An antibody Fv against a DUF5983 family protein

The starting design was an antibody Fv that sat on a DUF5983 family protein from Enterobacteriaceae, gripping it with loops from both chains. The structures were all modeled, so every effect on binding should be taken as a prediction rather than a measurement.

The target, possibly one domain of the protein: MTCRFITPMLKCSLEHITKKDNDLLAMLCQSECESEWIYESEFGYIIDVDAVRYPVLMLKKHGLSREARWLIQYAIKQANISMIHVTQWGDRQEGIPTFDW

The starting Fv: VH: EVQLVQSGAEVKKPGESLKISCKGSGYSFTSYYIGWVRQMPGEGLEWLGIIYPADGQTKYSPSFQGQVTISVDKSINTAYLHWSSLKASDTAMYFCARYDTSYSRGGYEPKGFDPWGQGTLVTVSS VL: EIQMTQSPSTLSASVGDRVTITCRASQSVVFYLAWYQQKPGKAPKLLIYKASNLESGVPSRFSASGSGTEFTLTISGLQPDDFATYYCQQDMLLPFAFGQGTKVEIK

The two are predicted to dock like this:
Amino acid sequence: MTCRFITPMLKCSLEHITKKDNDLLAMLCQSECESEWIYESEFGYIIDVDAVRYPVLMLKKHGLSREARWLIQYAIKQANISMIHVTQWGDRQEGIPTFDW
Amino acid sequence: EVQLVQSGAEVKKPGESLKISCKGSGYSFTSYYIGWVRQMPGEGLEWLGIIYPADGQTKYSPSFQGQVTISVDKSINTAYLHWSSLKASDTAMYFCARYDTSYSRGGYEPKGFDPWGQGTLVTVSS
Amino acid sequence: EIQMTQSPSTLSASVGDRVTITCRASQSVVFYLAWYQQKPGKAPKLLIYKASNLESGVPSRFSASGSGTEFTLTISGLQPDDFATYYCQQDMLLPFAFGQGTKVEIK
Repeated sequence: MTCRFITPMLKCSLEHITKKDNDLLAMLCQSECESEWIYESEFGYIIDVDAVRYPVLMLKKHGLSREARWLIQYAIKQANISMIHVTQWGDRQEGIPTFDW
Repeated sequence: EVQLVQSGAEVKKPGESLKISCKGSGYSFTSYYIGWVRQMPGEGLEWLGIIYPADGQTKYSPSFQGQVTISVDKSINTAYLHWSSLKASDTAMYFCARYDTSYSRGGYEPKGFDPWGQGTLVTVSS
Repeated sequence: EIQMTQSPSTLSASVGDRVTITCRASQSVVFYLAWYQQKPGKAPKLLIYKASNLESGVPSRFSASGSGTEFTLTISGLQPDDFATYYCQQDMLLPFAFGQGTKVEIK
């Protein structure tokens, strides 16, 4: 079987976001507008950065931390990813800050 | 019929090792998480940890990290809860349960713990 | 960790009564809340998943609602089979957490 239209995803530890970020993402997953690109998943969240034109700016307007926004921006620019899955099943990424909560 | 069948009751002394089992049948064992839950005499339910049998990845409650080990043997559809050195405070009923993290057209749909094993009573006394 | 608190701890009721059990989370669990029934000496039984979904085979007198931090389980027209202990459980984030339980007793 050959699959087409494969998009890259970064799966990483939920420890890379703050507790406040977690509370915000949980709220956004239930919002009328943002639930189209931010989803709940098993023990975490998926963000579809290709679904909106200015994903990092939109998250800044909602108050997502600088550290979480940097992670997303870094993944877009360095790894050309289209989705980010931050989850308790995810591995820690070397060189990316973690938060204890 | 989807079933989880646990090993029988155990009476042990402090310091002894113990491994209790939870055998799944009637479903694809590697496609569902198995969780372990403790209930001390006369008390409520406490979550111990969870394992994904396909790859053996585990997460433990911080209260139990390092005190018990959760494992699986996929070849016989069996999960285990293991103590290397039992304490009297380990006296309790222990349940295994299957946890489903399915997805549907409505998105992510975890369906709770179902079914549960019948429980294994572990008694640790001098 | 997310703490789950149930109220009341014990509830006395008669057959036919309408009873309501409340579960409160220390932080939002969105809709990721399940309810279980347990009778003495038996394993828990799933009643409700994802806050309001009735598990197959569970009587329609059971219903549940809530989101975020506050959830309720309601039994309309209590039956003899319903005298048991009820637990809520959050399954949004690990570690999972159960409420302390609500025992429903015959009056």

Numbering is sequential along each chain and follows no antibody scheme. Heavy-chain Tyr33, Ile50, Gln57 and Lys59 gathered around target Trp89, while heavy-chain Tyr108 lay across target Glu40, Ser41 and Glu42. Light-chain Leu94 and Phe96 covered target Phe43, and the first light-chain loop reached a helix bearing target Lys19, Ala26 and Gln30. Each variant was compared with the parent sequence, meaning the best design up to that point.

The first swap, heavy-chain p.Tyr108Arg in CDR-H3, reduced predicted binding. The tyrosine had rested on target Glu40 through Glu42, and the variant could not be placed reliably on the target. Arginine might seem a natural partner for glutamates, but its charge apparently did not replace a flat ring.

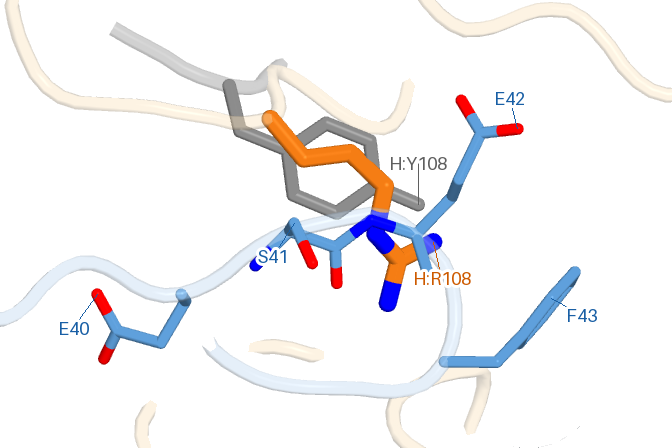
Heavy-chain p.Tyr108Arg is overlaid on the parent's pose near target Glu40 through Phe43, with the old side chain gray, the new one orange and target residues blue. Here and below, any dashes link polar atoms that lie close in one sampled model; the description keeps to bonds found in a majority of the models.

Light-chain p.Leu94Ala, in CDR-L3, brought a large predicted loss. Leucine had packed against target Phe43 and Trp89 while its backbone hydrogen-bonded to target Gln88. No dependable pose emerged with alanine, whose methyl group was probably too small to cover those rings.

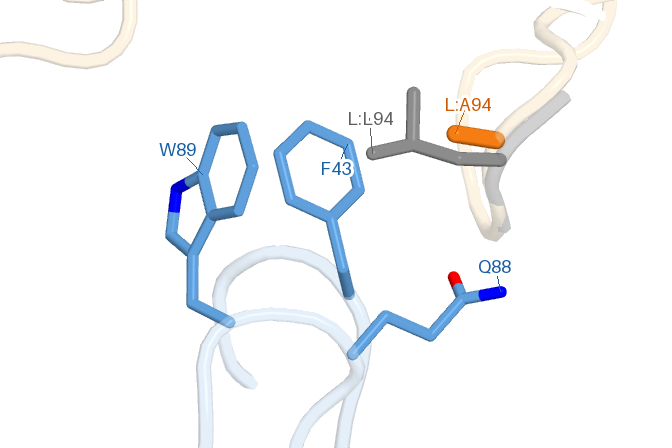
Light-chain p.Leu94Ala is overlaid on the parent's pose beside target Phe43, Gln88 and Trp89.

With heavy-chain p.Tyr103Leu, predicted binding was essentially unchanged. This CDR-H3 tyrosine had only grazed target Ser41 and Glu42, and leucine made no lasting contact. Nearby, heavy-chain Thr101 gained a hydrogen bond to target Glu42, and heavy-chain Tyr108 traded packing on target Glu40 for a backbone bond. The swap was not kept.

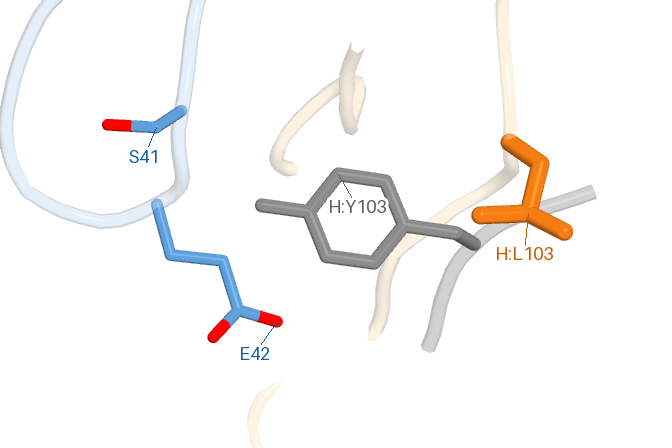
Heavy-chain p.Tyr103Leu is shown with target Ser41 and Glu42.

The modelled interaction got much weaker with heavy-chain p.Tyr108Val. The ring's packing along target Glu40 through Glu42 gave way to an uncertain pose. Valine is hydrophobic but short and branched, so it presumably could not span the same surface.

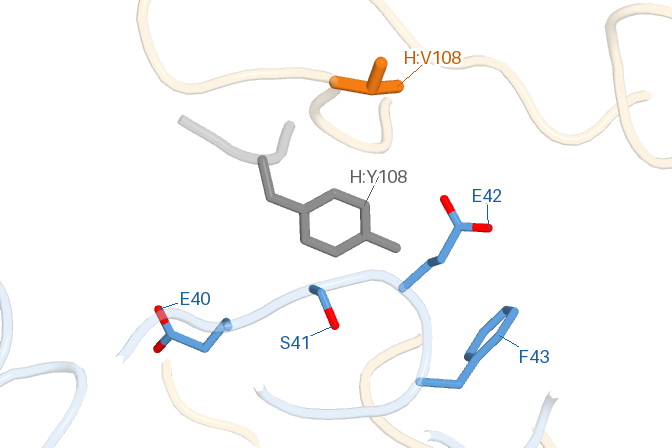
Heavy-chain p.Tyr108Val is overlaid on the parent's pose beside target Glu40 through Phe43.

Light-chain p.Val30Thr and p.Asp91Glu together decreased predicted affinity. Valine had packed on target Ala26, aspartate had just brushed target Phe43, and the variant had no trustworthy placement. A hydroxyl facing a nonpolar spot or a longer acid near a ring could each be costly, and the pairing left the cause open.

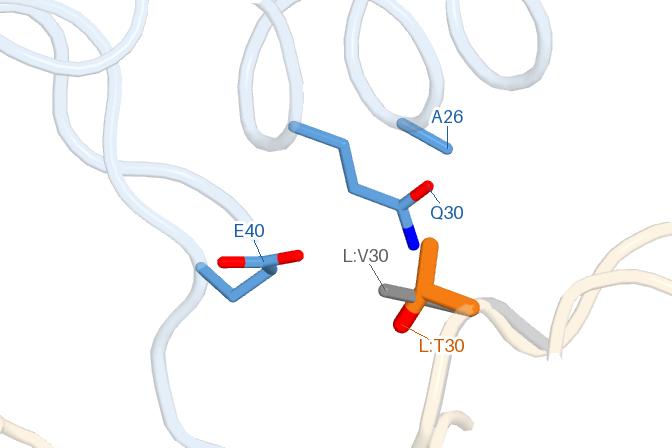
Light-chain p.Val30Thr is overlaid on the parent's pose near target Ala26, Gln30 and Glu40.

For light-chain p.Leu94Glu, predicted binding was sharply reduced. Where leucine had covered target Phe43 and Trp89, glutamate yielded no convincing complex. Burying a charge against aromatic rings means stripping away its water with little in return, which was the likely problem.

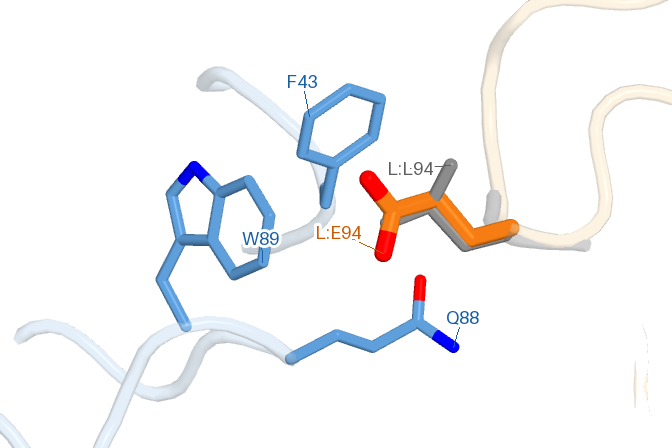
Light-chain p.Leu94Glu is overlaid on the parent's pose among target Phe43, Gln88 and Trp89.

Combining heavy-chain p.Tyr108Ser with light-chain p.Met92Phe produced a large predicted loss. Serine removed the ring lying on target Glu40 through Glu42, and phenylalanine added bulk where methionine had scarcely met target Phe43. The pose was unresolved. The loss fitted the earlier swaps at heavy-chain position 108, though the light-chain change may have contributed.

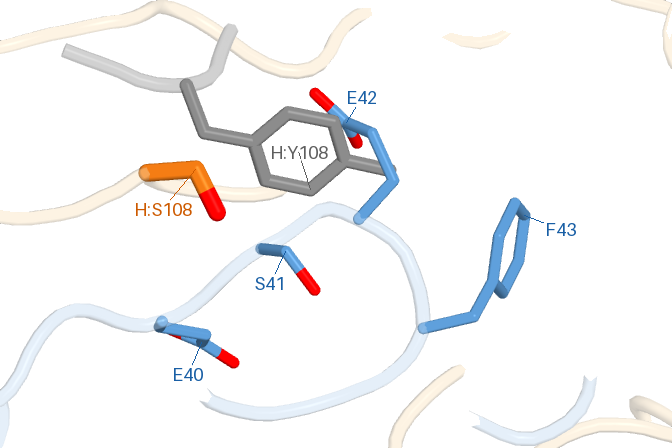
Heavy-chain p.Tyr108Ser is shown with target Glu40 through Phe43.

Predicted affinity decreased steeply with light-chain p.Val30Lys. Valine had sat against target Ala26, whereas the lysine variant found no reliable pose. A long, charged side chain probably fitted poorly against this small nonpolar patch of helix.

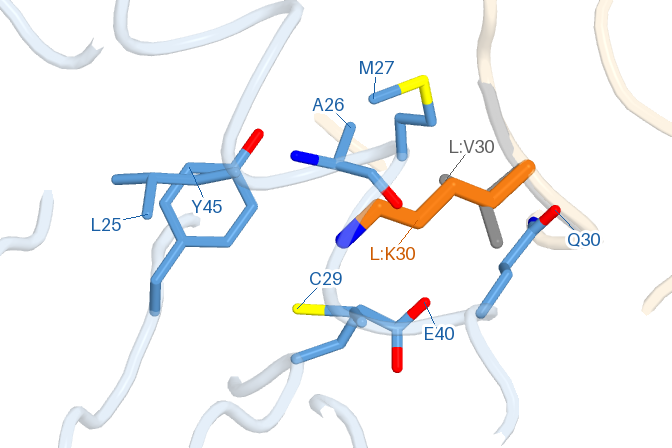
Light-chain p.Val30Lys is overlaid on the parent's pose near target Ala26, Met27, Gln30 and Glu40.

Heavy-chain p.Pro110Arg, in CDR-H3, gave a large predicted gain. Proline had made no sustained contact. Arginine formed a salt bridge with target Glu40, packed on Glu40 and Glu42, and hydrogen-bonded to the target backbone at Ser41, Glu42 and Gly44. Its own backbone also bonded to Glu40, something proline's nitrogen cannot do because it carries no hydrogen.

Heavy-chain Tyr108 meanwhile exchanged some packing for a backbone bond to target Glu40, heavy-chain Arg105 settled on target Tyr39, and heavy-chain Tyr33 lost its hydrogen bond to target Trp89. The acidic stretch seemed to welcome a positive charge that left the tyrosine ring in place. This variant became the parent sequence.

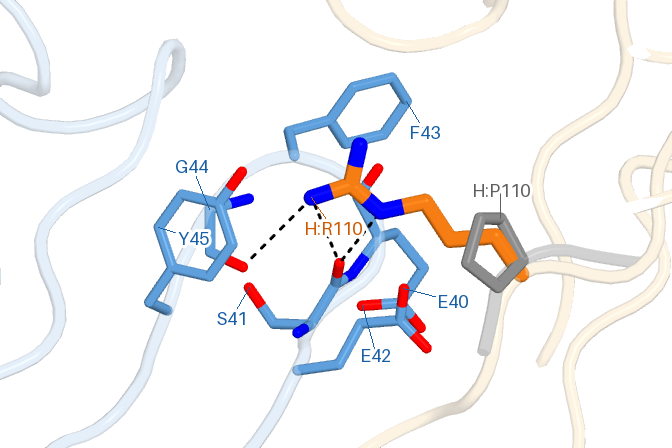
Heavy-chain p.Pro110Arg is shown near target Glu40 through Tyr45, with the earlier binder overlaid on the new pose.

Light-chain p.Leu94Phe improved predicted binding. Phenylalanine kept leucine's contacts with target Phe43 and Trp89 and the backbone bond to Gln88, and it packed on Gln88 too, suggesting that the broader ring filled the site better. Heavy-chain Tyr33 gained hydrogen bonds to target Glu42 and Trp89, and heavy-chain Gly106 made a backbone bond to target Glu40, although some CDR-H3 packing was lost. The swap was carried forward.

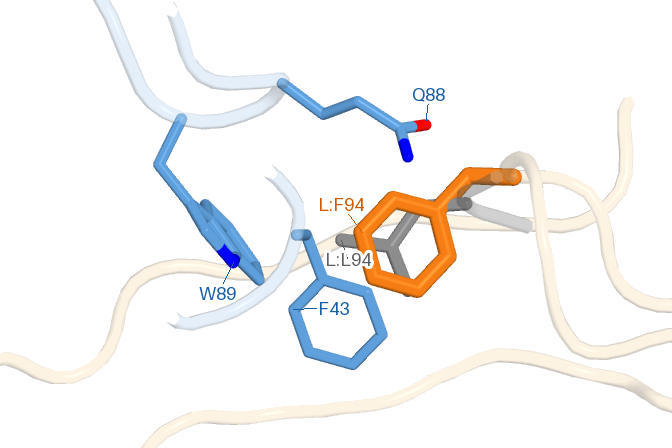
Light-chain p.Leu94Phe is shown with target Phe43, Gln88 and Trp89.

With heavy-chain p.Arg105Lys and p.Gly106Arg, the modelled interaction got stronger. The old arginine had only skimmed target Glu32 and Ser35, while lysine formed a salt bridge with Glu32. The new Arg106 preserved glycine's backbone bond to target Glu40, packed on Cys29, and hydrogen-bonded to the target backbone at Leu28, Cys29, Ser31, Ser35 and Ile38. Carbonyl oxygens where a helix runs into a loop are good partners for arginine, but neither swap was tried alone, so the credit stayed shared. Both joined the parent sequence.

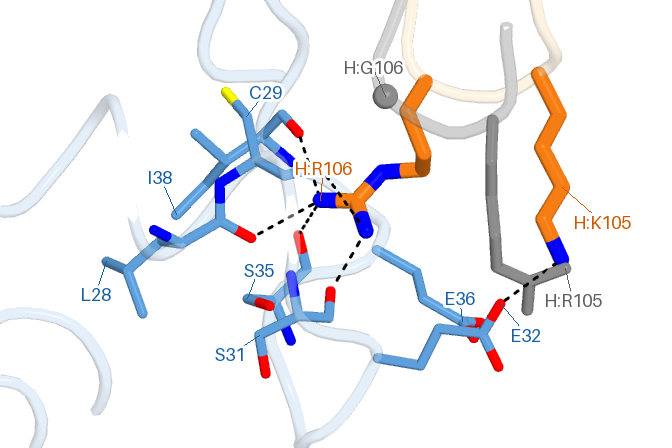
Heavy-chain p.Arg105Lys and p.Gly106Arg are shown with target Leu28, Cys29, Ser31, Glu32, Ser35 and Ile38.

Heavy-chain p.Tyr108Phe paired with light-chain p.Phe31Tyr left predicted binding about the same. Phenylalanine reproduced the tyrosine's packing on target Glu40 through Phe43 and its backbone bond. Light-chain Tyr31 stayed on target Ala26, Met27 and Gln30 and added hydrogen bonds to Gln30 and the Ala26 backbone. These may merely have replaced bonds to water, and neither swap was retained.

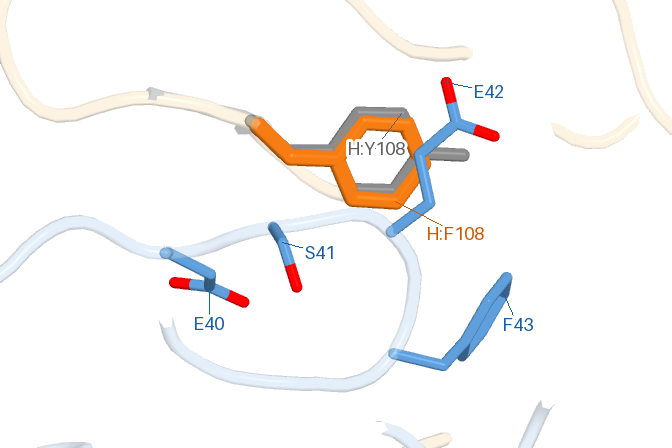
Heavy-chain p.Tyr108Phe is shown with target Glu40 through Phe43.

On its own, heavy-chain p.Tyr108Phe also made no appreciable difference to predicted affinity. The packing and the backbone bond to target Glu40 persisted, which implied that the ring mattered and the hydroxyl was dispensable. The parent sequence kept tyrosine.

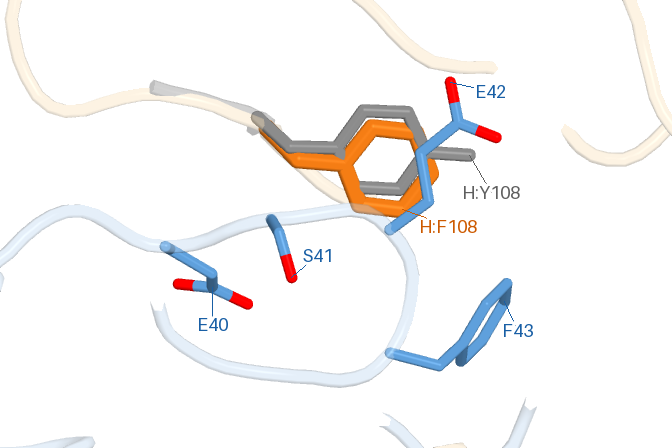
The single swap heavy-chain p.Tyr108Phe is shown beside target Glu40, Ser41, Glu42 and Phe43.

A variant carrying heavy-chain p.Tyr52Asp and light-chain p.Phe94Leu showed a predicted loss. Aspartate gave up the tyrosine's faint contact with target Glu42, and leucine no longer packed on target Gln88. Heavy-chain Tyr33 and Tyr103 lost hydrogen bonds to the target, and new contacts elsewhere apparently did not compensate. Either the smaller side chain or an acid near an acidic surface could have been responsible.

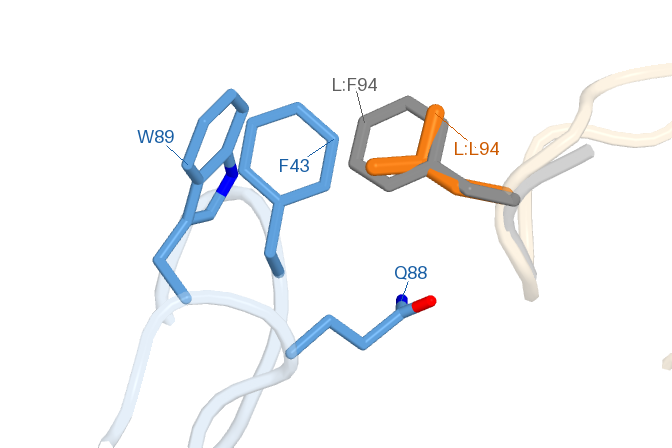
Light-chain p.Phe94Leu is shown with target Phe43, Gln88 and Trp89.

Light-chain p.Leu93Gly with p.Phe94Tyr greatly reduced predicted binding. Glycine lost leucine's packing on target Trp101 and only brushed Gln88. Tyrosine held the backbone bond to target Gln88 but no longer packed on Phe43, Gln88 or Trp89. The hydroxyl may have been hard to bury, or glycine may have loosened the loop, and this variant could not distinguish the two.

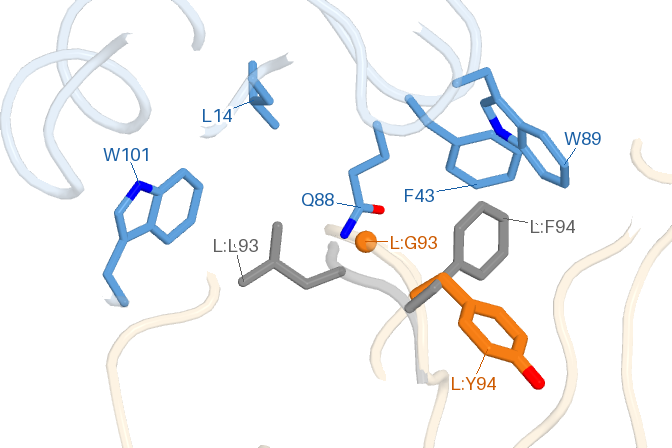
Light-chain p.Leu93Gly and p.Phe94Tyr are shown with target Phe43, Gln88, Trp89 and Trp101.

When light-chain p.Phe94Leu was made alone, predicted affinity decreased. Leucine still met target Phe43 and Trp89 and kept the backbone bond, but the packing on Gln88 disappeared. This supported phenylalanine as the better fit and showed that the reversal was costly even without the heavy-chain aspartate.

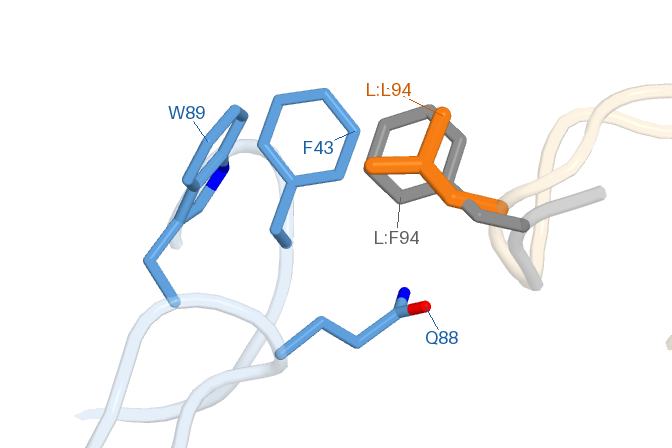
The single swap light-chain p.Phe94Leu is shown among target Phe43, Gln88 and Trp89.

Light-chain p.Ser28Arg and p.Leu93Tyr made the modelled interaction far weaker. Arginine exchanged serine's backbone bond with target Lys19 for a salt bridge with Asp23. Tyrosine stayed on target Trp101, packed on Asn22, and hydrogen-bonded to Asn22 and Asp23. Across the interface, heavy-chain Arg106 gained a salt bridge with target Glu32 but lost its bonds to the backbone of Leu28, Cys29 and Ser31. The local contacts did not explain the loss, although that distant disruption may have played a part.

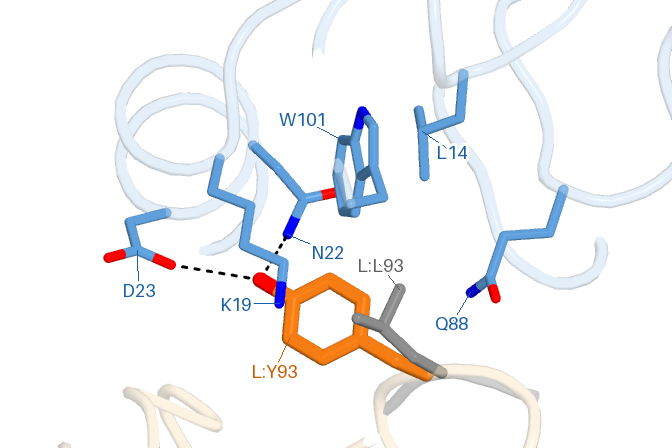
Light-chain p.Leu93Tyr is shown with target Lys19, Asn22, Asp23 and Trp101.

The best design overall therefore carried heavy-chain p.Arg105Lys, p.Gly106Arg and p.Pro110Arg with light-chain p.Leu94Phe. Its predicted binding was much improved over the start, and its interface was modelled with confidence.

The final Fv: VH: EVQLVQSGAEVKKPGESLKISCKGSGYSFTSYYIGWVRQMPGEGLEWLGIIYPADGQTKYSPSFQGQVTISVDKSINTAYLHWSSLKASDTAMYFCARYDTSYSKRGYERKGFDPWGQGTLVTVSS VL: EIQMTQSPSTLSASVGDRVTITCRASQSVVFYLAWYQQKPGKAPKLLIYKASNLESGVPSRFSASGSGTEFTLTISGLQPDDFATYYCQQDMLFPFAFGQGTKVEIK

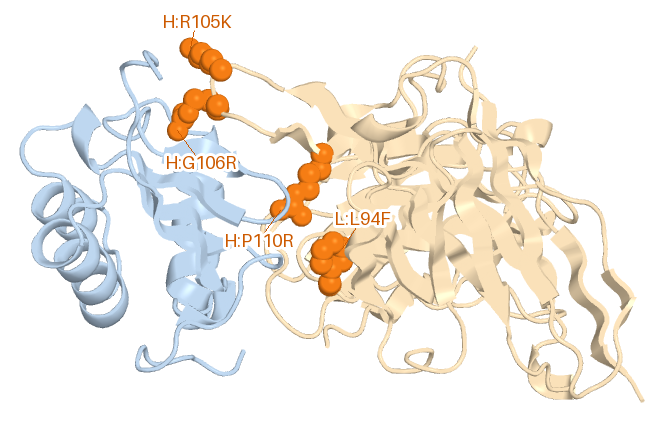
The whole final complex is shown with the target pale blue, the binder pale orange and the side chains that differ from the start as orange spheres.

For this target, the predictions favored positive charge at particular places in CDR-H3: heavy-chain Arg110 against target Glu40, and heavy-chain Lys105 and Arg106, as a pair, against target Glu32 and the neighboring backbone. They favored an aromatic ring, tyrosine or phenylalanine, at heavy-chain position 108 over target Glu40 through Phe43. At light-chain position 94 they preferred phenylalanine to leucine against target Phe43, Gln88 and Trp89, with heavy-chain Tyr33, Gln57 and Lys59 completing the hold on Trp89.

They also favored leaving light-chain Val30 on target Ala26 and, less certainly, light-chain Leu93 on target Trp101. They argued against losing the ring at heavy-chain position 108, putting a tiny or acidic residue at light-chain position 94, or placing lysine at light-chain position 30. Extra polar contacts along the target helix brought no predicted gain in the combinations tried.